A nanobody against a carrier domain from Ktedonobacterales

A serine at the start of a short helix offers a small polar foothold beside a patch of methionine, valine and phenylalanine side chains. It belongs to the target, a carrier domain-containing protein from Ktedonobacterales, and the sequence used here may be just one domain of that protein. The binder is a nanobody. All structures and binding effects described here are computed, and none has been measured in a laboratory.

Target sequence: MLHRDEIIKRLQIYVEQQVLDGRSHGVDEDTPLLEWGIINSMEMVRLLAFLREQFQVDIPPDKMVAAHFANLASIADLVLKTASEQRV

Starting nanobody: DVQLVESGGGLVHPGGSLRLSCAASGRTDSTNAMGWFRQAPGKDREFVAAITLLVGLLYYADSVQGRFTISRDNDKNSVYLQMNSLKPEDTAVYYCAAALNDNYVQREEFYDYWGRGTQVTVSS

Structure prediction before any mutation:
């Protein structure tokens, strides 16, 4: 069973290393990833691939709502909900 | 050069539904976002919904979230706006728009092509 805080931690590491080029400037679970431009369209493609590889989760088209990707917390919640729907 | 043609507008009672369609033609492979805007009499044109074409990221204005759904067909030449639980304040001319970029899809100044609009009237 994946816990929410573990998912947030893995997402935080991903964003700091792959999006911010190893620069850590206090990205936390509430940092506005879309509003601040941290995640653009190309980074979103890579993020979706990361979710597929790390959590075995394919986000359905109807859940590709910008609000779900606003910060690490919302992405983690999306991953948990999507994973529970795909297992059962 | 992209041409956009809206359809599906009409008169409907409050609580009703309409489905708007936007057919794109021309050099559509150069567009990366499509959206819907609306303009009520005496008001500025406002953002309604958009979809980015690379990843399919969906954007909704707060006033329509939960009631409207934007979608596209498999060949990417058409987008739709399903409008449910319609209210009198949804009365407006609805415009389809397309952009070469998928940045700032909620801002009308970043859209490069516009349709002529289709009237939606919600009235008793």
């Amino acid at each position: 069973m994946l816990h929410r805080d573990e998912i947030i931690k893995r997402l935080q590491i991903y964003v700091e290393q792959q999006v911010l080029d190893g620069r850590s400037h206090g990205v936390d679970e509430d940092t506005p990833l879309l509003e601040w431009g941290i995640i653009n369209s190309m980074e979103m493609v890579r993020l979706l691939a990361f979710l597929r590889e790390q959590f075995q989760v394919d986000i359905p088209p109807d859940k590709m709502v910008a609000a779900h990707f606003a910060n690490l917390a919302s992405i983690a919640d999306l991953v948990l909900k999507t994973a529970s729907e795909q297992r059962v | 050069d992209v041409q956009l043609v809206e359809s599906g507008g009409g008169l409907v009672h409050p609580g009703g539904s309409l489905r708007l369609s936007c057919a794109a033609s021309g050099r559509t492979d150069s567009t990366n976002a499509m959206g819907w805007f609306r303009q009520a009499p005496g008001k500025d044109r406002e953002f309604v919904a958009a979809i980015t074409l690379l990843v399919g990221l969906l954007y909704y204005a707060d006033s329509v979230q939960g009631r409207f759904t934007i979608s596209r067909d498999n060949d990417k030449n058409s987008v739709y706006l399903q409008m449910n639980s319609l209210k009198p304040e949804d009365t407006a001319v609805y415009y389809c728009a397309a952009a070469l970029n998928d940045n700032y899809v909620q801002r009308e100044e970043f859209y490069d092509y516009w349709g002529r609009g289709t009237q939606v009237t919600v009235s008793s």

Residues are numbered sequentially along each chain, not by an antibody scheme, and every change is made in the nanobody. At the start, its CDR2 loop supplies most of the interface. Leu54 rests on target Val45, Val55 on target Met44 and Val45, and Leu57 among target Met44, Met64, Ala66 and Phe69. Leu58 lies against target Asp62, Met64 and Val65, while its backbone hydrogen-bonds to the backbone of Met64 and Ala66. Tyr59 also meets target Ala66. From CDR3, Asp102 hydrogen-bonds to that serine, target Ser41.

The first mutant combines Leu57→Ile, Leu58→Tyr and Tyr59→Val, and it is predicted to bind far more weakly than the starting design. The original residues run along the target around Met64 and Ala66. Reshaping them all at once may spoil that fit, but the mutant has no reliable modelled placement from which to read new contacts.

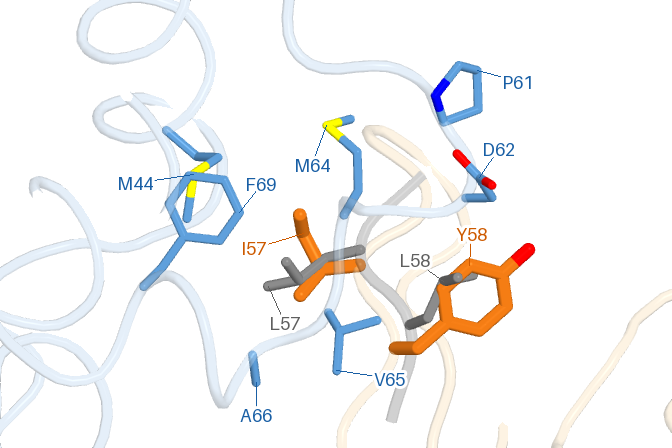
Leu58→Tyr and Leu57→Ile near target Met64, Val65 and Phe69, with old side chains in gray, new ones in orange and target residues in blue. In every panel, a dashed line is a polar contact in that particular model; a bond that most other predictions lack is treated as absent in the text.

With Leu54→Phe, Gly56→Glu and Tyr59→Gly, the modelled interaction gets weaker. Position 54 shifts from target Val45 to Ser41 and Met42, while Glu56, like the glycine before it, only grazes target Met64. Removing the ring at 59 leaves little contact with target Ala66. Leu57 gains target Val65, but Leu58 loses its packing there and on Met64, so thinner hydrophobic coverage is a plausible cause.

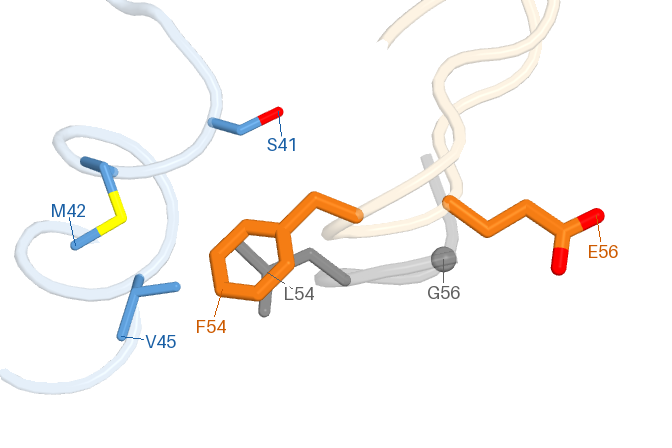
Leu54→Phe and Gly56→Glu, with target Ser41, Met42 and Val45.

Val55→Tyr, made alone, greatly reduces predicted binding. Valine sits against target Met44 and Val45, whereas tyrosine lies on target Ser41, and the hydrogen bond from binder Asp102 to that serine disappears. The ring seems too large for the valine's place and appears to disturb the polar contact next door.

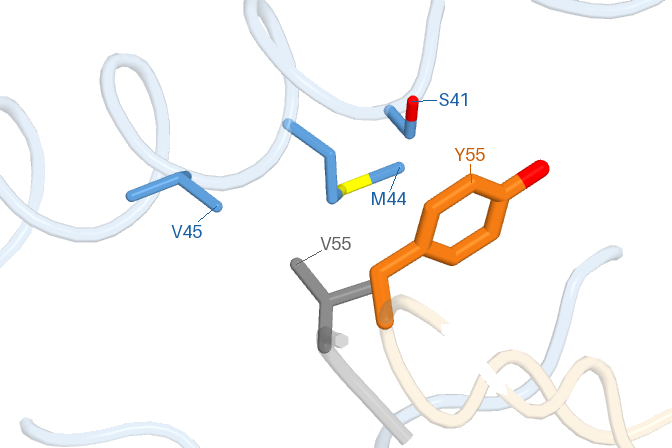
Val55→Tyr beside target Ser41, Met44 and Val45.

A mutant carrying Leu57→Ile, Leu58→Phe and Asp102→His comes out far behind in the prediction. These changes touch both the leucines around target Met64 and the hydrogen-bond partner of target Ser41. No dependable complex emerges, so the damage cannot be traced to one part.

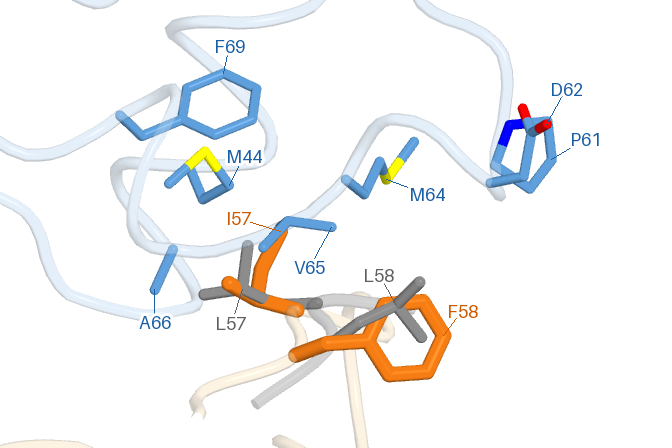
Leu57→Ile and Leu58→Phe, with target Met44, Met64, Val65 and Phe69.

Val55→Ile leaves predicted binding essentially unchanged. Isoleucine keeps the contact with target Met44, though not the one with Val45. A slightly longer branched aliphatic side chain is apparently tolerated where tyrosine is not. The starting design remains the best so far.

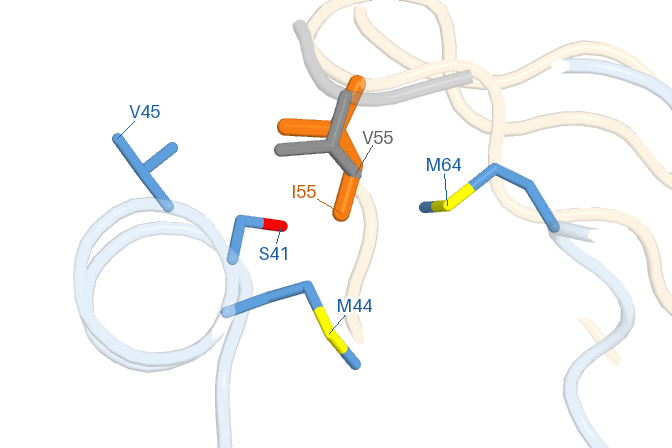
Val55→Ile among target Ser41, Met44, Val45 and Met64.

Together, Thr52→Val, Gly56→Ala and Asn103→Gln are predicted to improve binding. Asn103 has no lasting contact, but glutamine, longer by a methylene group, hydrogen-bonds to the backbone of target Gly37 and lies against Gly37 and Asn40. Binder Asp102 adds packing and a backbone hydrogen bond at target Ser41, and Leu57 gains target Val65. Val52 now brushes Ser41, while position 56 still only skims target Met64. The glutamine's reach is an attractive explanation, although it is not tested alone. All three changes are carried forward.

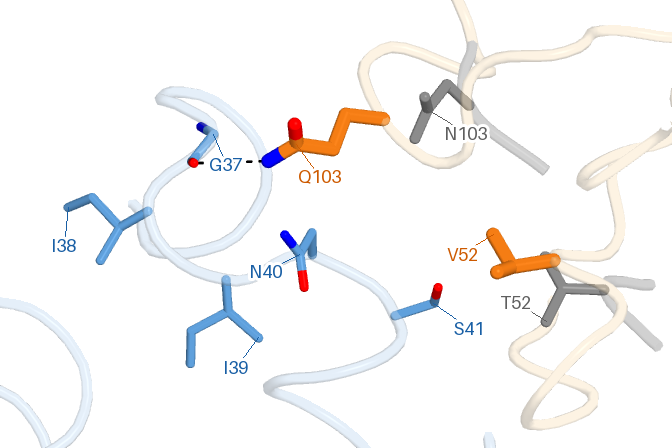
Asn103→Gln and Thr52→Val along the target segment from Gly37 to Ser41.

On this background, Tyr104→Phe makes the modelled interaction stronger. Tyrosine contacts target Gly37, and phenylalanine contacts both Gly37 and Trp36. The side chains differ only by a hydroxyl group, whose removal probably lets the ring settle against the tryptophan without burying a polar atom. This change is kept.

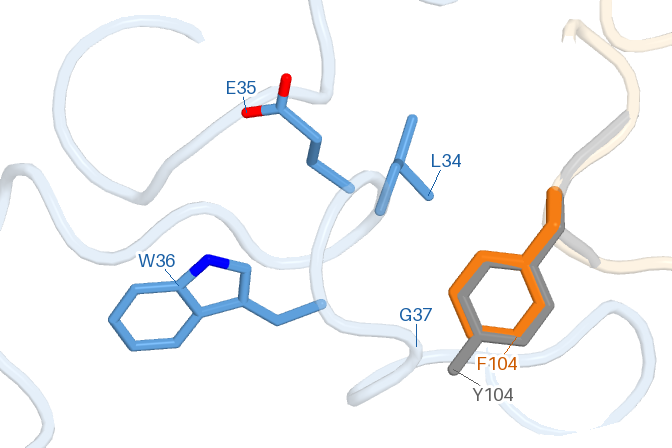
Tyr104→Phe next to target Glu35, Trp36 and Gly37.

Val52→Ala, Leu57→Ile and Phe104→Leu give a mutant predicted to bind much more weakly than the best design so far. Before the changes, Leu57 nestles among target Leu34, Met64, Val65, Ala66 and Phe69, Phe104 covers target Trp36, and Val52 makes only a glancing contact. Altered branching at 57 and loss of the ring at 104 could both matter, but the new arrangement is too uncertain to tell.

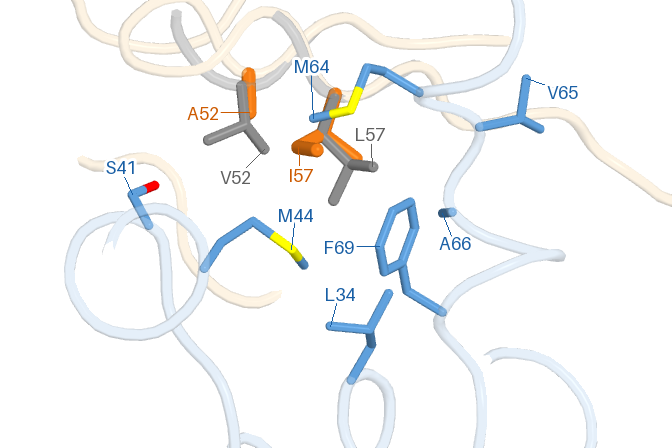
Leu57→Ile and Val52→Ala, with target Leu34, Ser41, Met64 and Phe69.

The combination of Leu54→Val, Asp102→Met and Phe104→Leu is predicted to impair binding severely. Leu54 by now spans target Ser41, Met42 and Val45, and valine has less reach. A methionine side chain cannot reproduce aspartate's hydrogen bonding to Ser41, and leucine offers target Trp36 no aromatic face. These are chemical inferences, since the mutant cannot be placed on the target with confidence.

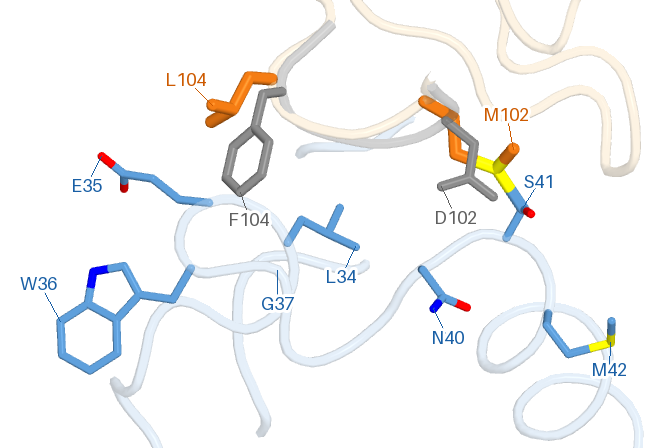
Asp102→Met and Phe104→Leu near target Trp36, Gly37, Asn40 and Ser41.

After Leu54→Gln, Leu57→Met and Phe104→Tyr, predicted binding is sharply reduced. Met57 still occupies the hydrophobic patch, exchanging target Leu34 for Met44. However, Gln54 only brushes target Ser41, and Tyr104 leaves target Trp36 and Gly37 for a faint contact with Glu35. Binder Asp102 and Gln103 both lose their hydrogen bonds to the target backbone, suggesting that the polar contacts depend on the nonpolar packing around them.

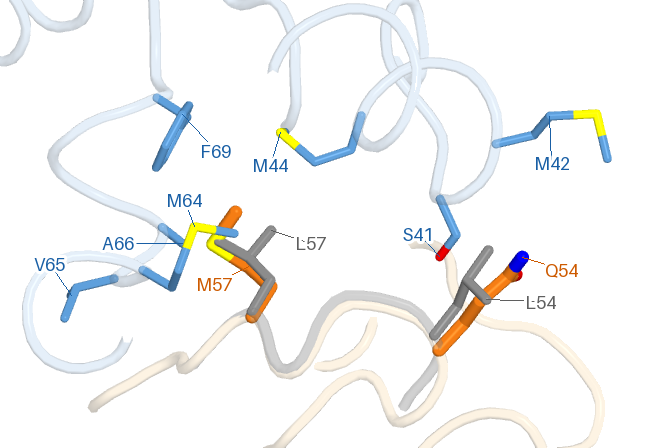
Leu57→Met and Leu54→Gln, with target Ser41, Met42, Met64 and Phe69.

Asp29→Ser, in CDR1, makes no appreciable difference to predicted binding. Neither residue is in steady contact with the target, so the lost charge probably matters little to the interface. Aspartate stays.

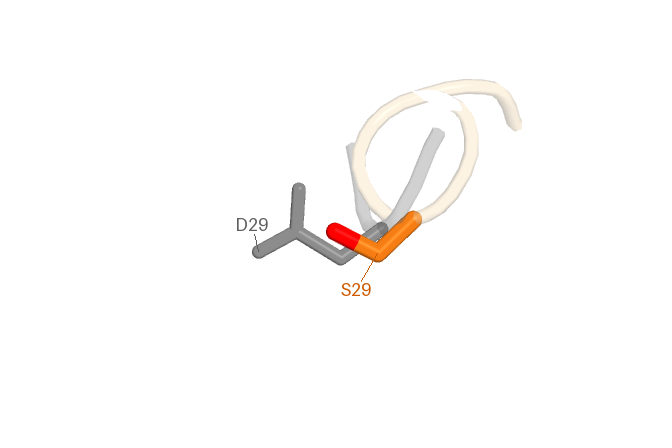
Asp29→Ser, with no target residue near enough to be drawn.

With Leu58→Phe alone, the nanobody is predicted to bind more weakly. Both residues form the same backbone hydrogen bonds with target Met64 and Ala66, so the contacts do not explain the loss. A side chain can evidently matter even where the visible interaction belongs to the main chain.

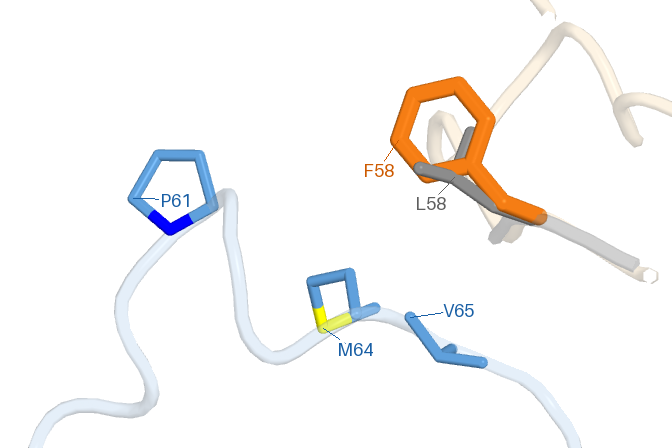
Leu58→Phe beside target Pro61, Met64 and Val65.

Leu54→Val, Asp102→Glu and Phe104→Thr together make the modelled interaction far weaker. Glutamate preserves aspartate's hydrogen bonds and packing at target Ser41. Val54, though, no longer reaches target Met42 or Val45, Thr104 loses hold of the target, and binder Gln103 lets go of target Gly37. Some extra packing by Leu58 does not compensate. The smaller side chains at 54 and 104 are likely contributors, but a cost from the glutamate cannot be excluded.

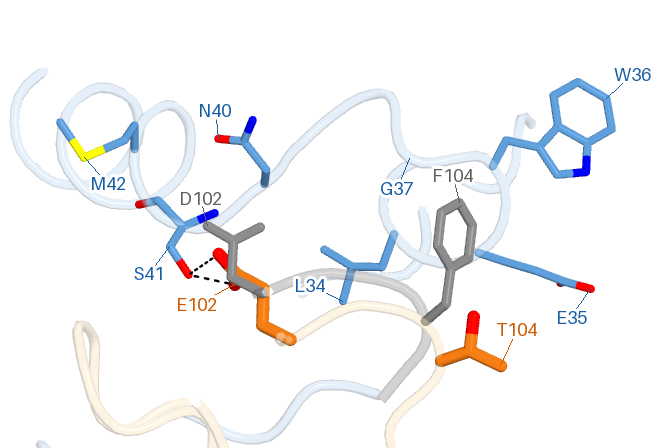
Asp102→Glu and Phe104→Thr near target Trp36, Gly37 and Ser41.

The mutant with Ala56→Met, Leu58→Asn and Tyr59→Val comes out behind in the prediction. The changed positions keep their contacts with target Met64 and Ala66, including the backbone pairing, and binder Tyr60 gains target Val65. The losses appear in CDR3, where Asp102 gives up its packing and backbone hydrogen bond at target Ser41, and Gln103 its packing on target Gly37. Changes in one loop may thus shift how the other is seated.

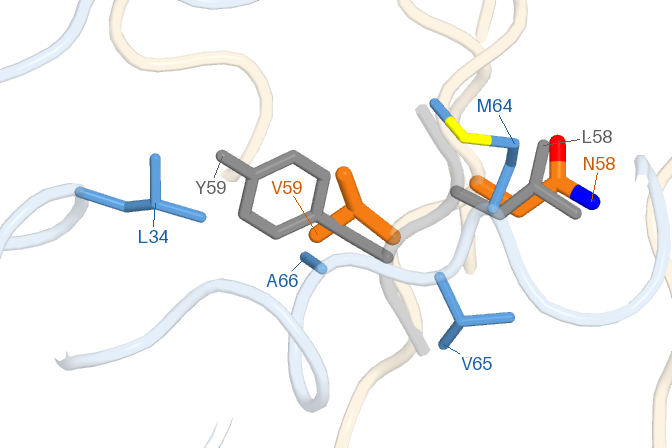
Leu58→Asn and Tyr59→Val, with target Leu34, Met64, Val65 and Ala66.

For Val55→Tyr, Leu58→Phe and Gln103→His, predicted binding is greatly reduced. There is no trustworthy model of the new contacts. The first two changes are each unfavorable alone in earlier mutants, so the result says little about whether histidine could replace glutamine against target Gly37 and Asn40.

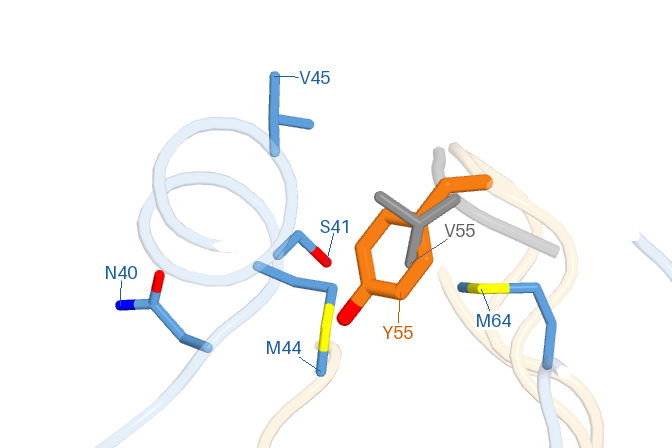
Val55→Tyr near target Asn40, Ser41, Met44 and Val45.

Ala99→Ser, Gln106→Arg and Phe110→Val yield a nanobody predicted to bind more tightly than the best design so far. None of these CDR3 positions makes a persistent contact with the target before or after, so direct contacts give no explanation. An effect on loop shape or overall charge is possible. The three changes are carried forward as a group.

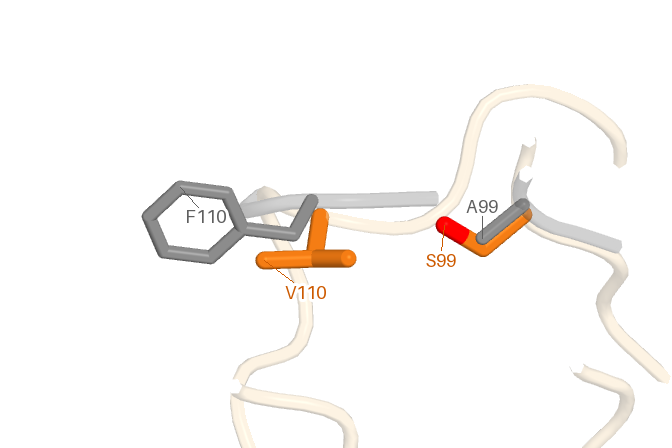
Ala99→Ser and Phe110→Val, with no target residue close enough to appear.

Introducing Leu54→Gly, Leu57→Phe and Phe104→Tyr puts the design far behind in the prediction. Phe57 keeps the leucine's partners and adds target Leu34 and Met44, but binder Val55 loses Met44. Gly54 abandons target Ser41, Met42 and Val45, and Tyr104 retains target Gly37 without Trp36. Wider contact at one position apparently fails to make up for losses around it.

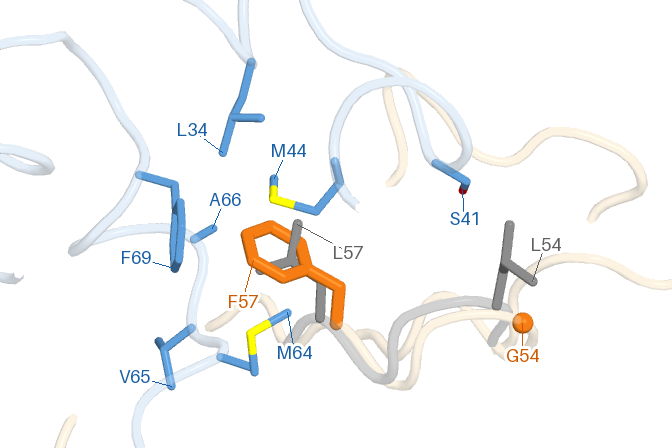
Leu57→Phe and Leu54→Gly, with target Leu34, Ser41, Met44, Met64 and Phe69.

Arg107→Asp leaves the modelled interaction about as strong as before. Arginine only just reaches target Glu35, and aspartate has no steady partner. Since reversing the charge has so little effect, that brush with the glutamate is unlikely to be an important salt bridge. The change is not kept.

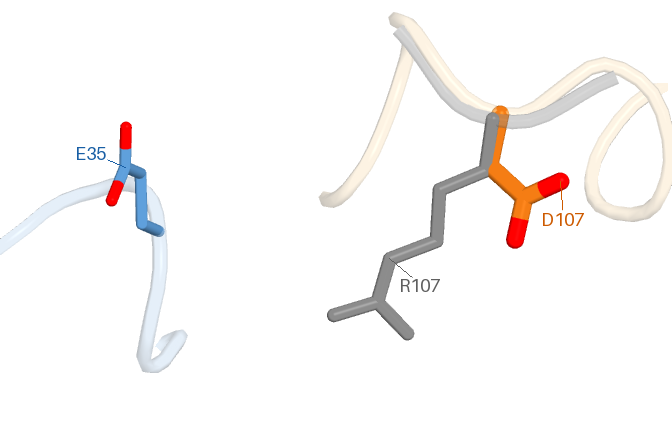
Arg107→Asp near target Glu35.

The best design overall carries Thr52→Val, Gly56→Ala, Ala99→Ser, Asn103→Gln, Tyr104→Phe, Gln106→Arg and Phe110→Val. It is predicted to bind far more tightly than the starting nanobody, and its interface is modelled with confidence.

Final nanobody: DVQLVESGGGLVHPGGSLRLSCAASGRTDSTNAMGWFRQAPGKDREFVAAIVLLVALLYYADSVQGRFTISRDNDKNSVYLQMNSLKPEDTAVYYCAASLNDQFVRREEVYDYWGRGTQVTVSS

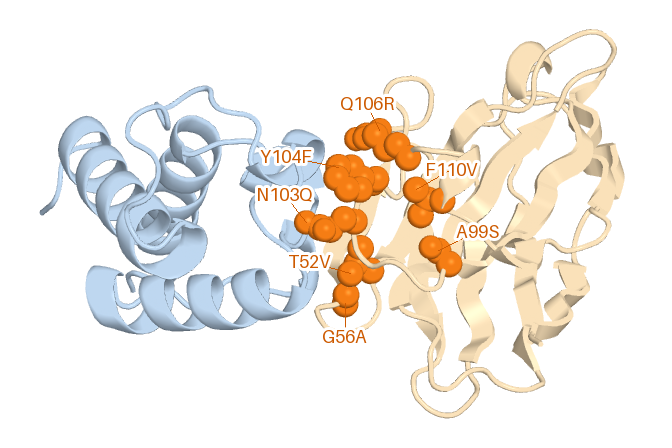
The whole final complex, with the target in pale blue, the nanobody in pale orange and side chains that differ from the start as orange spheres.

Against this target, the predictions favor a binder with aliphatic side chains in CDR2. Leu54 covers target Ser41, Met42 and Val45. Val55 meets target Met44 and Val45, with isoleucine an acceptable substitute. Leu57 fits against target Met64, Val65, Ala66 and Phe69, Leu58 pairs its backbone with target Met64 and Ala66, and Tyr59 rests on that alanine.

In CDR3, they favor hydrogen-bonding groups next to a nonpolar ring. Asp102 supplies a carboxylate for target Ser41, Gln103 reaches the backbone of target Gly37 and, in the final complex, Ile39, and Phe104 lies against target Trp36 and Gly37.

The clearest things to avoid, each shown by a single change, are tyrosine at binder position 55, phenylalanine at 58 and tyrosine in place of phenylalanine at 104. Every mutant that replaces Leu54, Leu57, Tyr59 or Asp102, or removes the ring at 104, also has weaker predicted binding, though always alongside other changes. The predictions therefore favor keeping this hydrophobic fit intact while extending contact along the target from Trp36 to Ser41.